# Substitutions in a minibinder against a DUF2241 domain-containing protein

The target is a DUF2241 domain-containing protein from saccharomyceta.

Target sequence: MSKSNQKQAPGETSLTKLLATLQPILHSETYIFLTIPPSHPSFGDLATLHASLQPKMLFHEREGLTVITTPALASAAGFEKDKDYVFECKMITLTVHSSLEAVGLTAVFSKALTEKNVSANVVSGFYHDHIFVPVGKEDVAVRVLEEVQQEALARTKAEVEAEA

Starting binder sequence: GNRPMKVLLSLSIADLGRLFRMIEAAPEDPPEQVIFMADEDDRGDDGLPIMRGWVEYANEAQARRLAARVRRELPDVPMTVKPS

The two are predicted to dock like this:
Amino acid sequence: MSKSNQKQAPGETSLTKLLATLQPILHSETYIFLTIPPSHPSFGDLATLHASLQPKMLFHEREGLTVITTPALASAAGFEKDKDYVFECKMITLTVHSSLEAVGLTAVFSKALTEKNVSANVVSGFYHDHIFVPVGKEDVAVRVLEEVQQEALARTKAEVEAEA
Amino acid sequence: GNRPMKVLLSLSIADLGRLFRMIEAAPEDPPEQVIFMADEDDRGDDGLPIMRGWVEYANEAQARRLAARVRRELPDVPMTVKPS
Repeated sequence: MSKSNQKQAPGETSLTKLLATLQPILHSETYIFLTIPPSHPSFGDLATLHASLQPKMLFHEREGLTVITTPALASAAGFEKDKDYVFECKMITLTVHSSLEAVGLTAVFSKALTEKNVSANVVSGFYHDHIFVPVGKEDVAVRVLEEVQQEALARTKAEVEAEA
Repeated sequence: GNRPMKVLLSLSIADLGRLFRMIEAAPEDPPEQVIFMADEDDRGDDGLPIMRGWVEYANEAQARRLAARVRRELPDVPMTVKPS
């Protein structure tokens, strides 16, 4: 593949090039996942919900509305740790954009993190993927993702030098 | 076939509330996923962040029905329908 200058293989090569541009951005905020059941007064009132919780992300399901917010906002709105939510997380935003030919980005990130024993929720956003990891695992998670980027960059560089 | 389809939308918080009511009013078309994220760098007329995200359906017919209703009731909302 890297020996043919006239062959541009989508898929694996496109994925490697995208991964080489990866920059994990760790956000300073701590987040929690809070689920508002349909019976809760705020379920059908997004204006009130937004005023109290300032959602970073919303996941609407028939069974409830999941809100990503901060522990401080959740506490001020009357929600309690270990009663209404259990996990505190850090969010890592990935700068790489998916393309139609780069199927498998989520699998690469998930495999790499799992191999280092890091639990992660990967959420596809409008522009970027976001990874939520437990508080205390964020530094390992960032290093794992940086290693993925560095390995992809080295692979891309070796391909260019082999063709020169 | 039954390729998953996304309806990508950028909405004010008020219009997002209307979108959720459209989804809830169509139980015959249950979405597979409904995800929205606040864009703190882009604010609507109410001064609140624009909410960006998608509604994902199991097939194109379901996605196109929501899209048609959005075009009718929220004609100024940016919207794209594409495969997942």

All structures and effects on binding described here come from prediction, so they are plausible estimates rather than measurements.

## The second strand and the loop after it

The first mutant carries M37E in the binder's second strand, where Met37 rests against target Lys56, Met57 and His130. Predicted affinity increases, and this mutant becomes the baseline. Glu37 still touches Met57 and His130, but now forms a salt bridge with Lys56 and hydrogen bonds to His130 and the backbone of target Phe126. The carboxylate probably satisfies polar groups that methionine could only lie against.

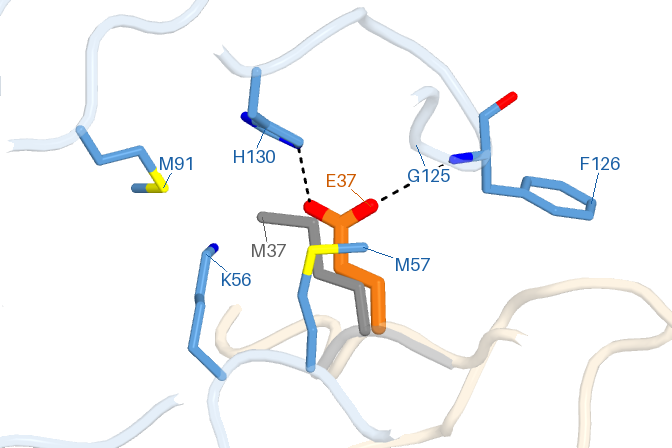
M37E among target Lys56, Met57, Phe126 and His130, with the old side chain in gray, the new one in orange and target residues in blue. The close-ups each come from a single predicted structure, whose polar contacts are dashed; a bond that most other predictions lack is treated as absent in the text.

D39G removes the side chain of binder Asp39, a loop residue with no consistent target contact. The prediction is essentially unchanged, and the baseline keeps Asp39. Gly39 finds no partner either, which suggests that the interface depends little on this side chain.

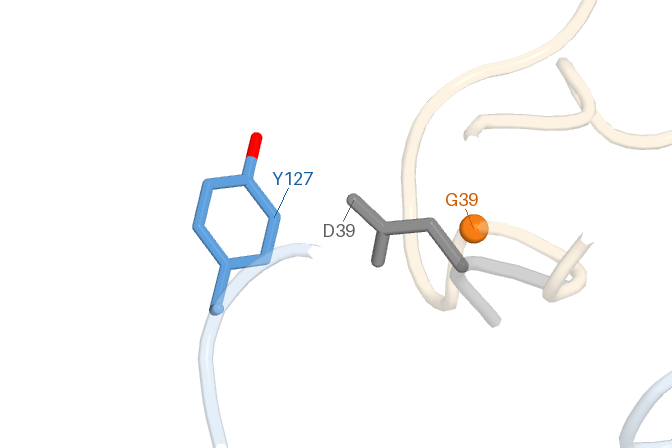
D39G in the binder loop, shown with target Tyr127.

## The first helix at position 20

F20Q places an amide in the binder's first helix, where the ring of Phe20 sits against target Leu46, His60 and Leu65. The calculation strongly disfavors it, so Phe20 stays. No reliable bound arrangement emerges from which to read new contacts. A flexible, polar side chain is presumably a poor match for this largely nonpolar patch.

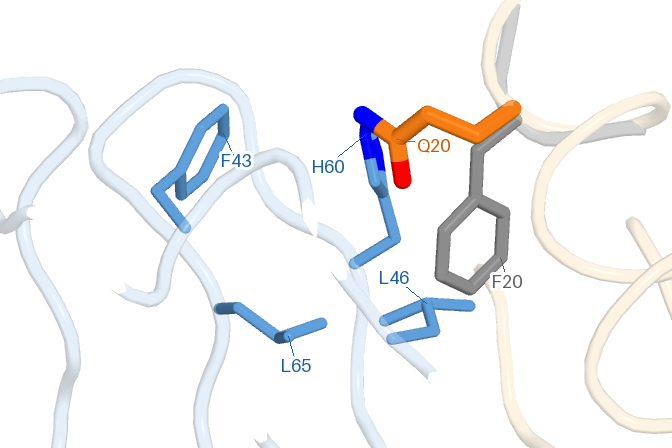
F20Q overlaid on the baseline pose, with target Phe43, Leu46, His60 and Leu65.

F20N replaces the same ring with a shorter amide. Predicted affinity decreases sharply relative to the baseline, and the substitution is dropped. The binder's placement is again uncertain. Like glutamine, asparagine probably offers too little nonpolar surface to the target's leucines.

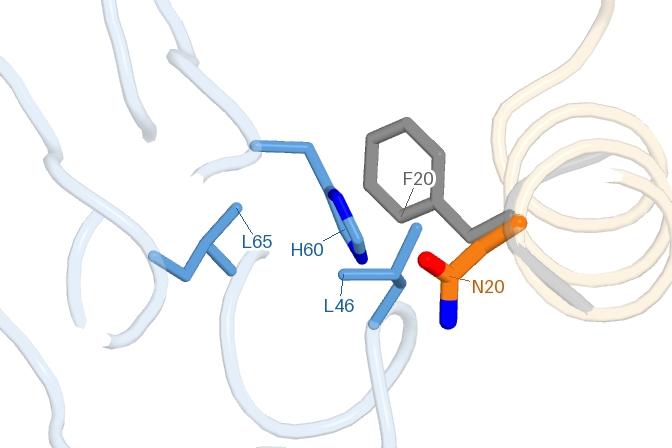
F20N superimposed on the baseline pose beside target Leu46, His60 and Leu65.

With F20I, a branched aliphatic side chain takes the ring's place opposite target Leu46, His60 and Leu65. This mutant comes out far behind in the prediction and is set aside. Ile20 reaches only His60, and binder Met51 loses its contact with target Leu58. Hydrophobicity alone seems insufficient, and the patch likely needs the reach and broad face of the ring.

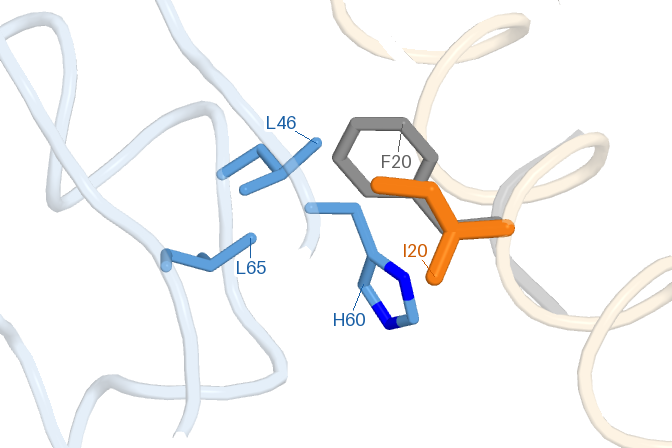
F20I with target Leu46, His60 and Leu65.

F20S trades the ring in that same patch for a small hydroxyl-bearing side chain. It is predicted to diminish binding greatly, and the baseline retains Phe20. The complex cannot be modelled with confidence. Serine lacks both bulk and nonpolar surface, which fits the idea that every replacement tried here covers the patch less well than phenylalanine.

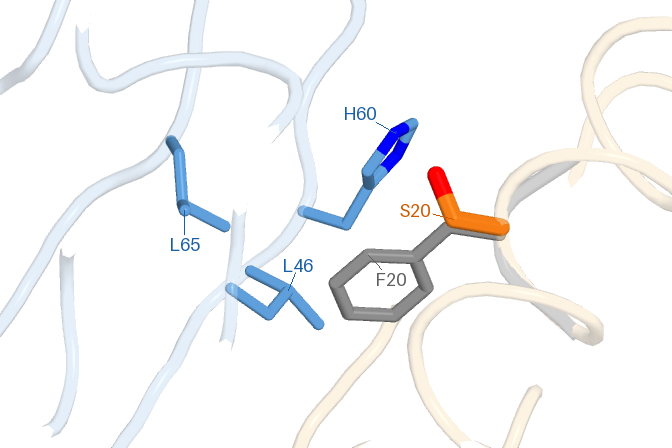
F20S laid onto the baseline pose near target Leu46, His60 and Leu65.

## The second and third strands

Q33R adds a positive charge to the binder's second strand, at a glutamine that has no lasting contact with the target. The substitution is favored by the calculation and joins M37E in the baseline. Arg33 has no regular target partner either, although binder Ile35 now also touches target Val123. A small adjustment of the strand is possible, but the contacts do not establish why the prediction improves.

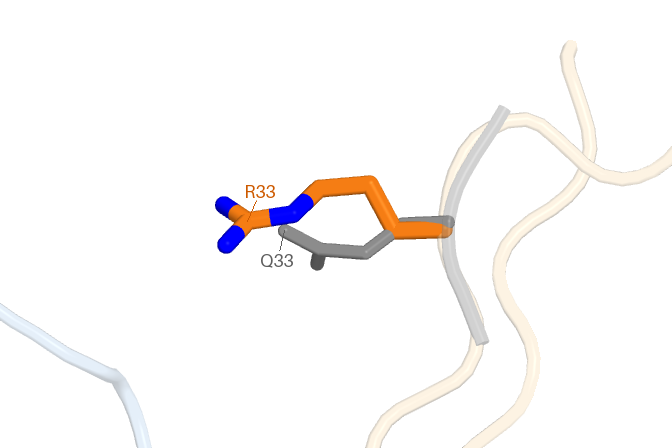
Q33R, with no target residue near enough to be drawn.

In the binder's third strand, R52Y replaces an arginine that lies against target Phe126 and Tyr127. Predicted affinity decreases steeply, so Arg52 is kept. The mutant has no dependable docked pose, leaving the cause uncertain. Arginine's flexible chain and flat guanidinium group may fit along these aromatic loop residues in a way that a stiffer tyrosine cannot.

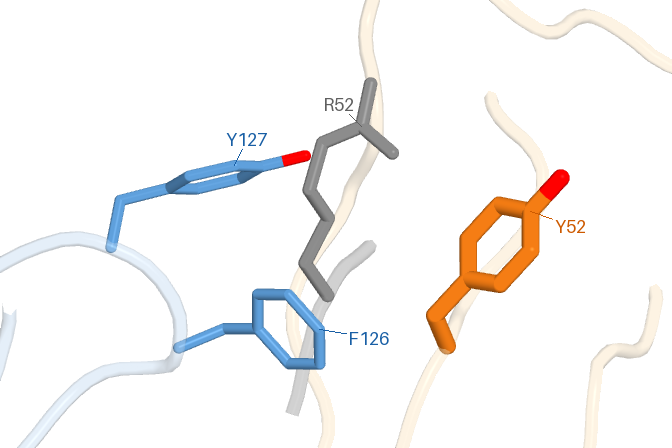
R52Y with target Phe126 and Tyr127.

## The first helix at position 13

I13S shortens binder Ile13, which makes nonpolar contact with target Leu46 and His50. The mutant comes out behind in the prediction and is not carried forward. Ser13 forms a hydrogen bond to His50, and binder Met51 also gains contact with that histidine, but position 13 no longer touches Leu46. The new interactions apparently do not repay the lost hydrophobic packing.

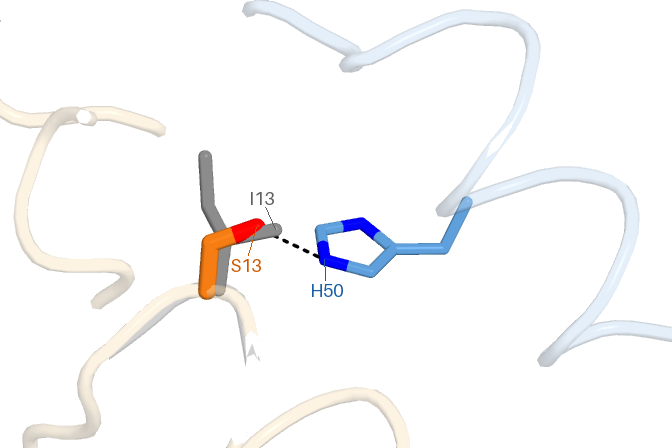
I13S beside target His50, with the baseline binder laid onto the mutant's pose.

## The strands and the loop at position 30

G53I introduces a branched side chain into the binder's third strand, where Gly53 only grazes target Phe126. It is heavily disfavored by the calculation, and Gly53 remains. The prediction does not settle on a trustworthy complex. There may be no room for a bulky group here, either against Phe126 or within the binder's own fold.

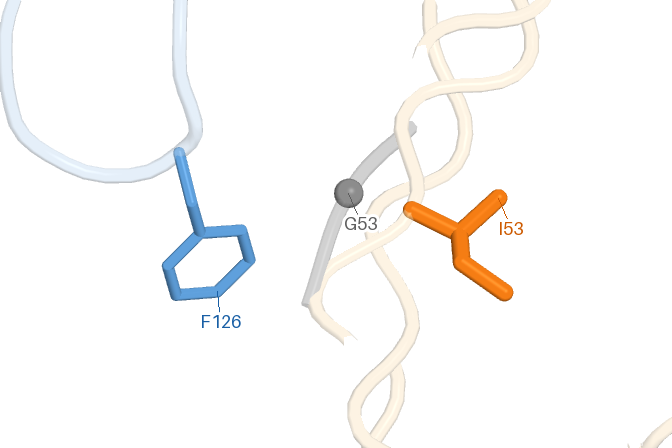
G53I overlaid on the baseline pose next to target Phe126.

P30W puts a large indole in a binder loop, where Pro30 makes only marginal contact with target Arg62. Predicted affinity stays about level, and the baseline is unchanged. Trp30 spreads across target His60, Glu61 and Arg62, so the added contact brings no evident benefit. Covering these polar residues may cost about as much in lost hydration as it returns in packing.

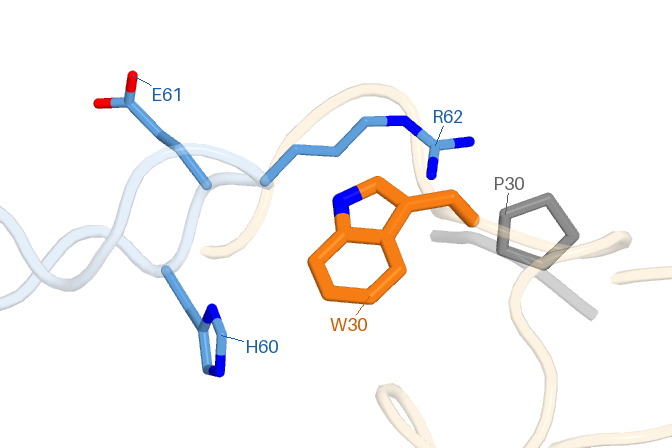
P30W with target His60, Glu61 and Arg62.

G53L returns to the binder glycine that skims target Phe126, this time with a side chain that branches farther from the backbone. The substitution is predicted to diminish binding severely and is discarded. As with isoleucine, the binder cannot be placed reliably. The shared result points to bulk, or the loss of glycine's backbone freedom, more than to the position of the branch.

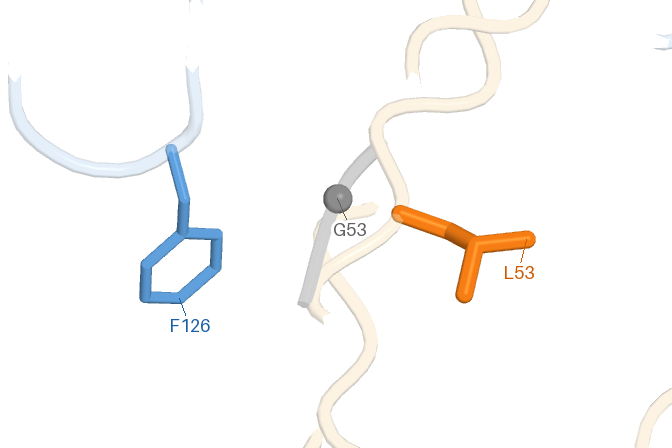
G53L superimposed on the baseline pose with target Phe126.

V34H alters the binder's second strand, where Val34 both touches target His60 and pairs with it through a backbone-to-backbone hydrogen bond. The mutant falls far behind in the prediction, so Val34 stays. His34 contacts target Phe59 and His60 and hydrogen bonds to the His60 backbone. However, binder Glu24 loses its hydrogen bond and packing with His60, and binder Phe20 exchanges target Leu65 for Leu58. The larger imidazole seems to disturb how the first helix meets the target.

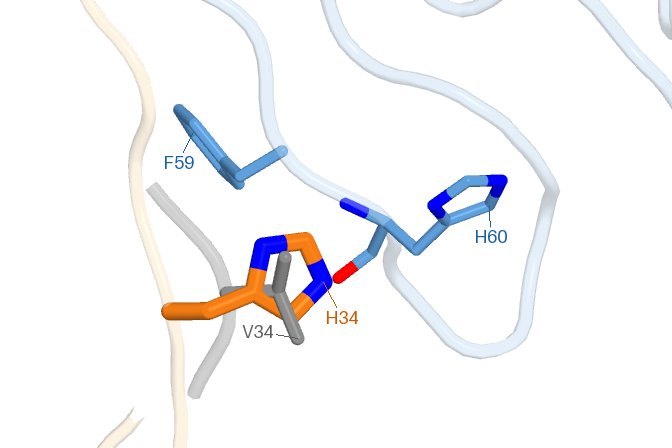
V34H with target Phe59 and His60.

## The two helices

G17Q adds a long polar side chain to the binder's first helix, where Gly17 just brushes target Leu46. It is predicted to boost binding and enters the baseline alongside M37E and Q33R. Gln17 lies against Leu46 and hydrogen bonds to the backbone of target Gly44, Asp45 and Leu46. It probably bridges a gap to available backbone groups, and replacing glycine may also steady the helix.

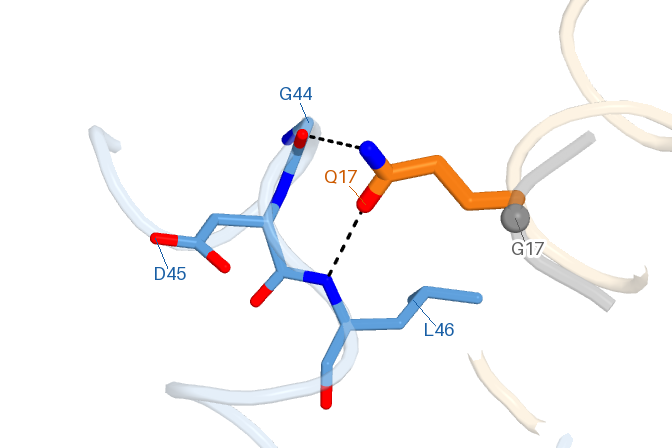
G17Q with target Gly44, Asp45 and Leu46.

R64E reverses a charge in the binder's second helix, where Arg64 has no persistent target contact. The calculation shows no clear preference, and Arg64 is retained. Glu64 does not engage the target either, which likely explains the indifference.

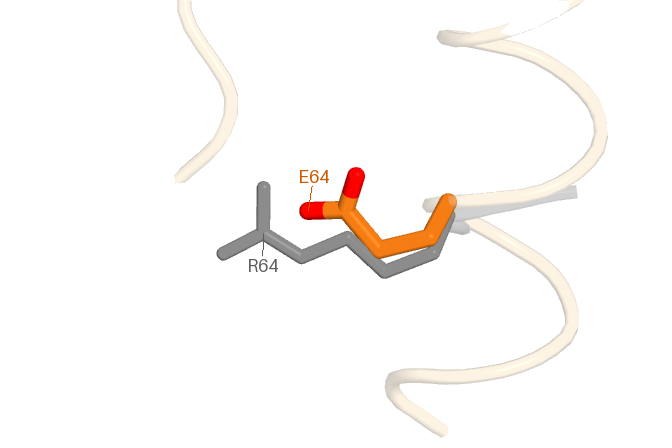
R64E, with no target residue within drawing range.

## The interface as a whole

The best design overall combines G17Q, Q33R and M37E. It comes out far ahead of the starting binder in the prediction, and its interface is modelled with confidence.

Final binder sequence: GNRPMKVLLSLSIADLQRLFRMIEAAPEDPPERVIFEADEDDRGDDGLPIMRGWVEYANEAQARRLAARVRRELPDVPMTVKPS

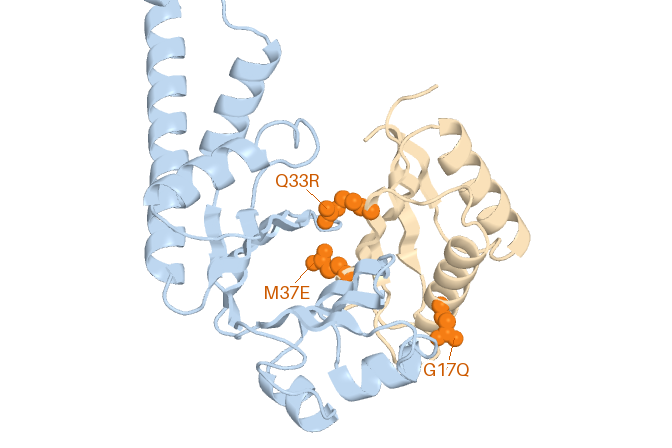
The whole final complex, with the target in pale blue, the binder in pale orange and the side chains from G17Q, Q33R and M37E as orange spheres.

The predictions favor a binder that pairs a strand with the target, joining the backbones of binder Val34, Phe36 and Ala38 to target His60, Leu58 and Lys56, respectively. Along that strand, compact valine is preferred to histidine at 34, and glutamate to methionine at 37. In the final model Glu37 keeps its hydrogen bonds to target His130 and the Phe126 backbone but lacks the Lys56 salt bridge, so the hydrogen bonds look like the steadier feature. Arginine is favored at binder position 33 for reasons that remain unclear.

On the binder's first helix, the calculation favors nonpolar Ile13 against target Leu46 and His50, aromatic Phe20 across Leu46, His60 and Leu65, and an amide at 17 that reaches the target backbone from Gly44 to Leu46. On the third strand, it favors Arg52 against target Phe126 and Tyr127, with glycine beside it at 53.

The changes to avoid, by these predictions, are smaller or polar replacements at binder positions 13 and 20, tyrosine at 52, and added bulk at 34 or 53. The substitutions tried at 30, 39 and 64 make little difference, even where they enlarge the contact. Modelled affinity appears to benefit from new polar interactions when the existing packing stays intact.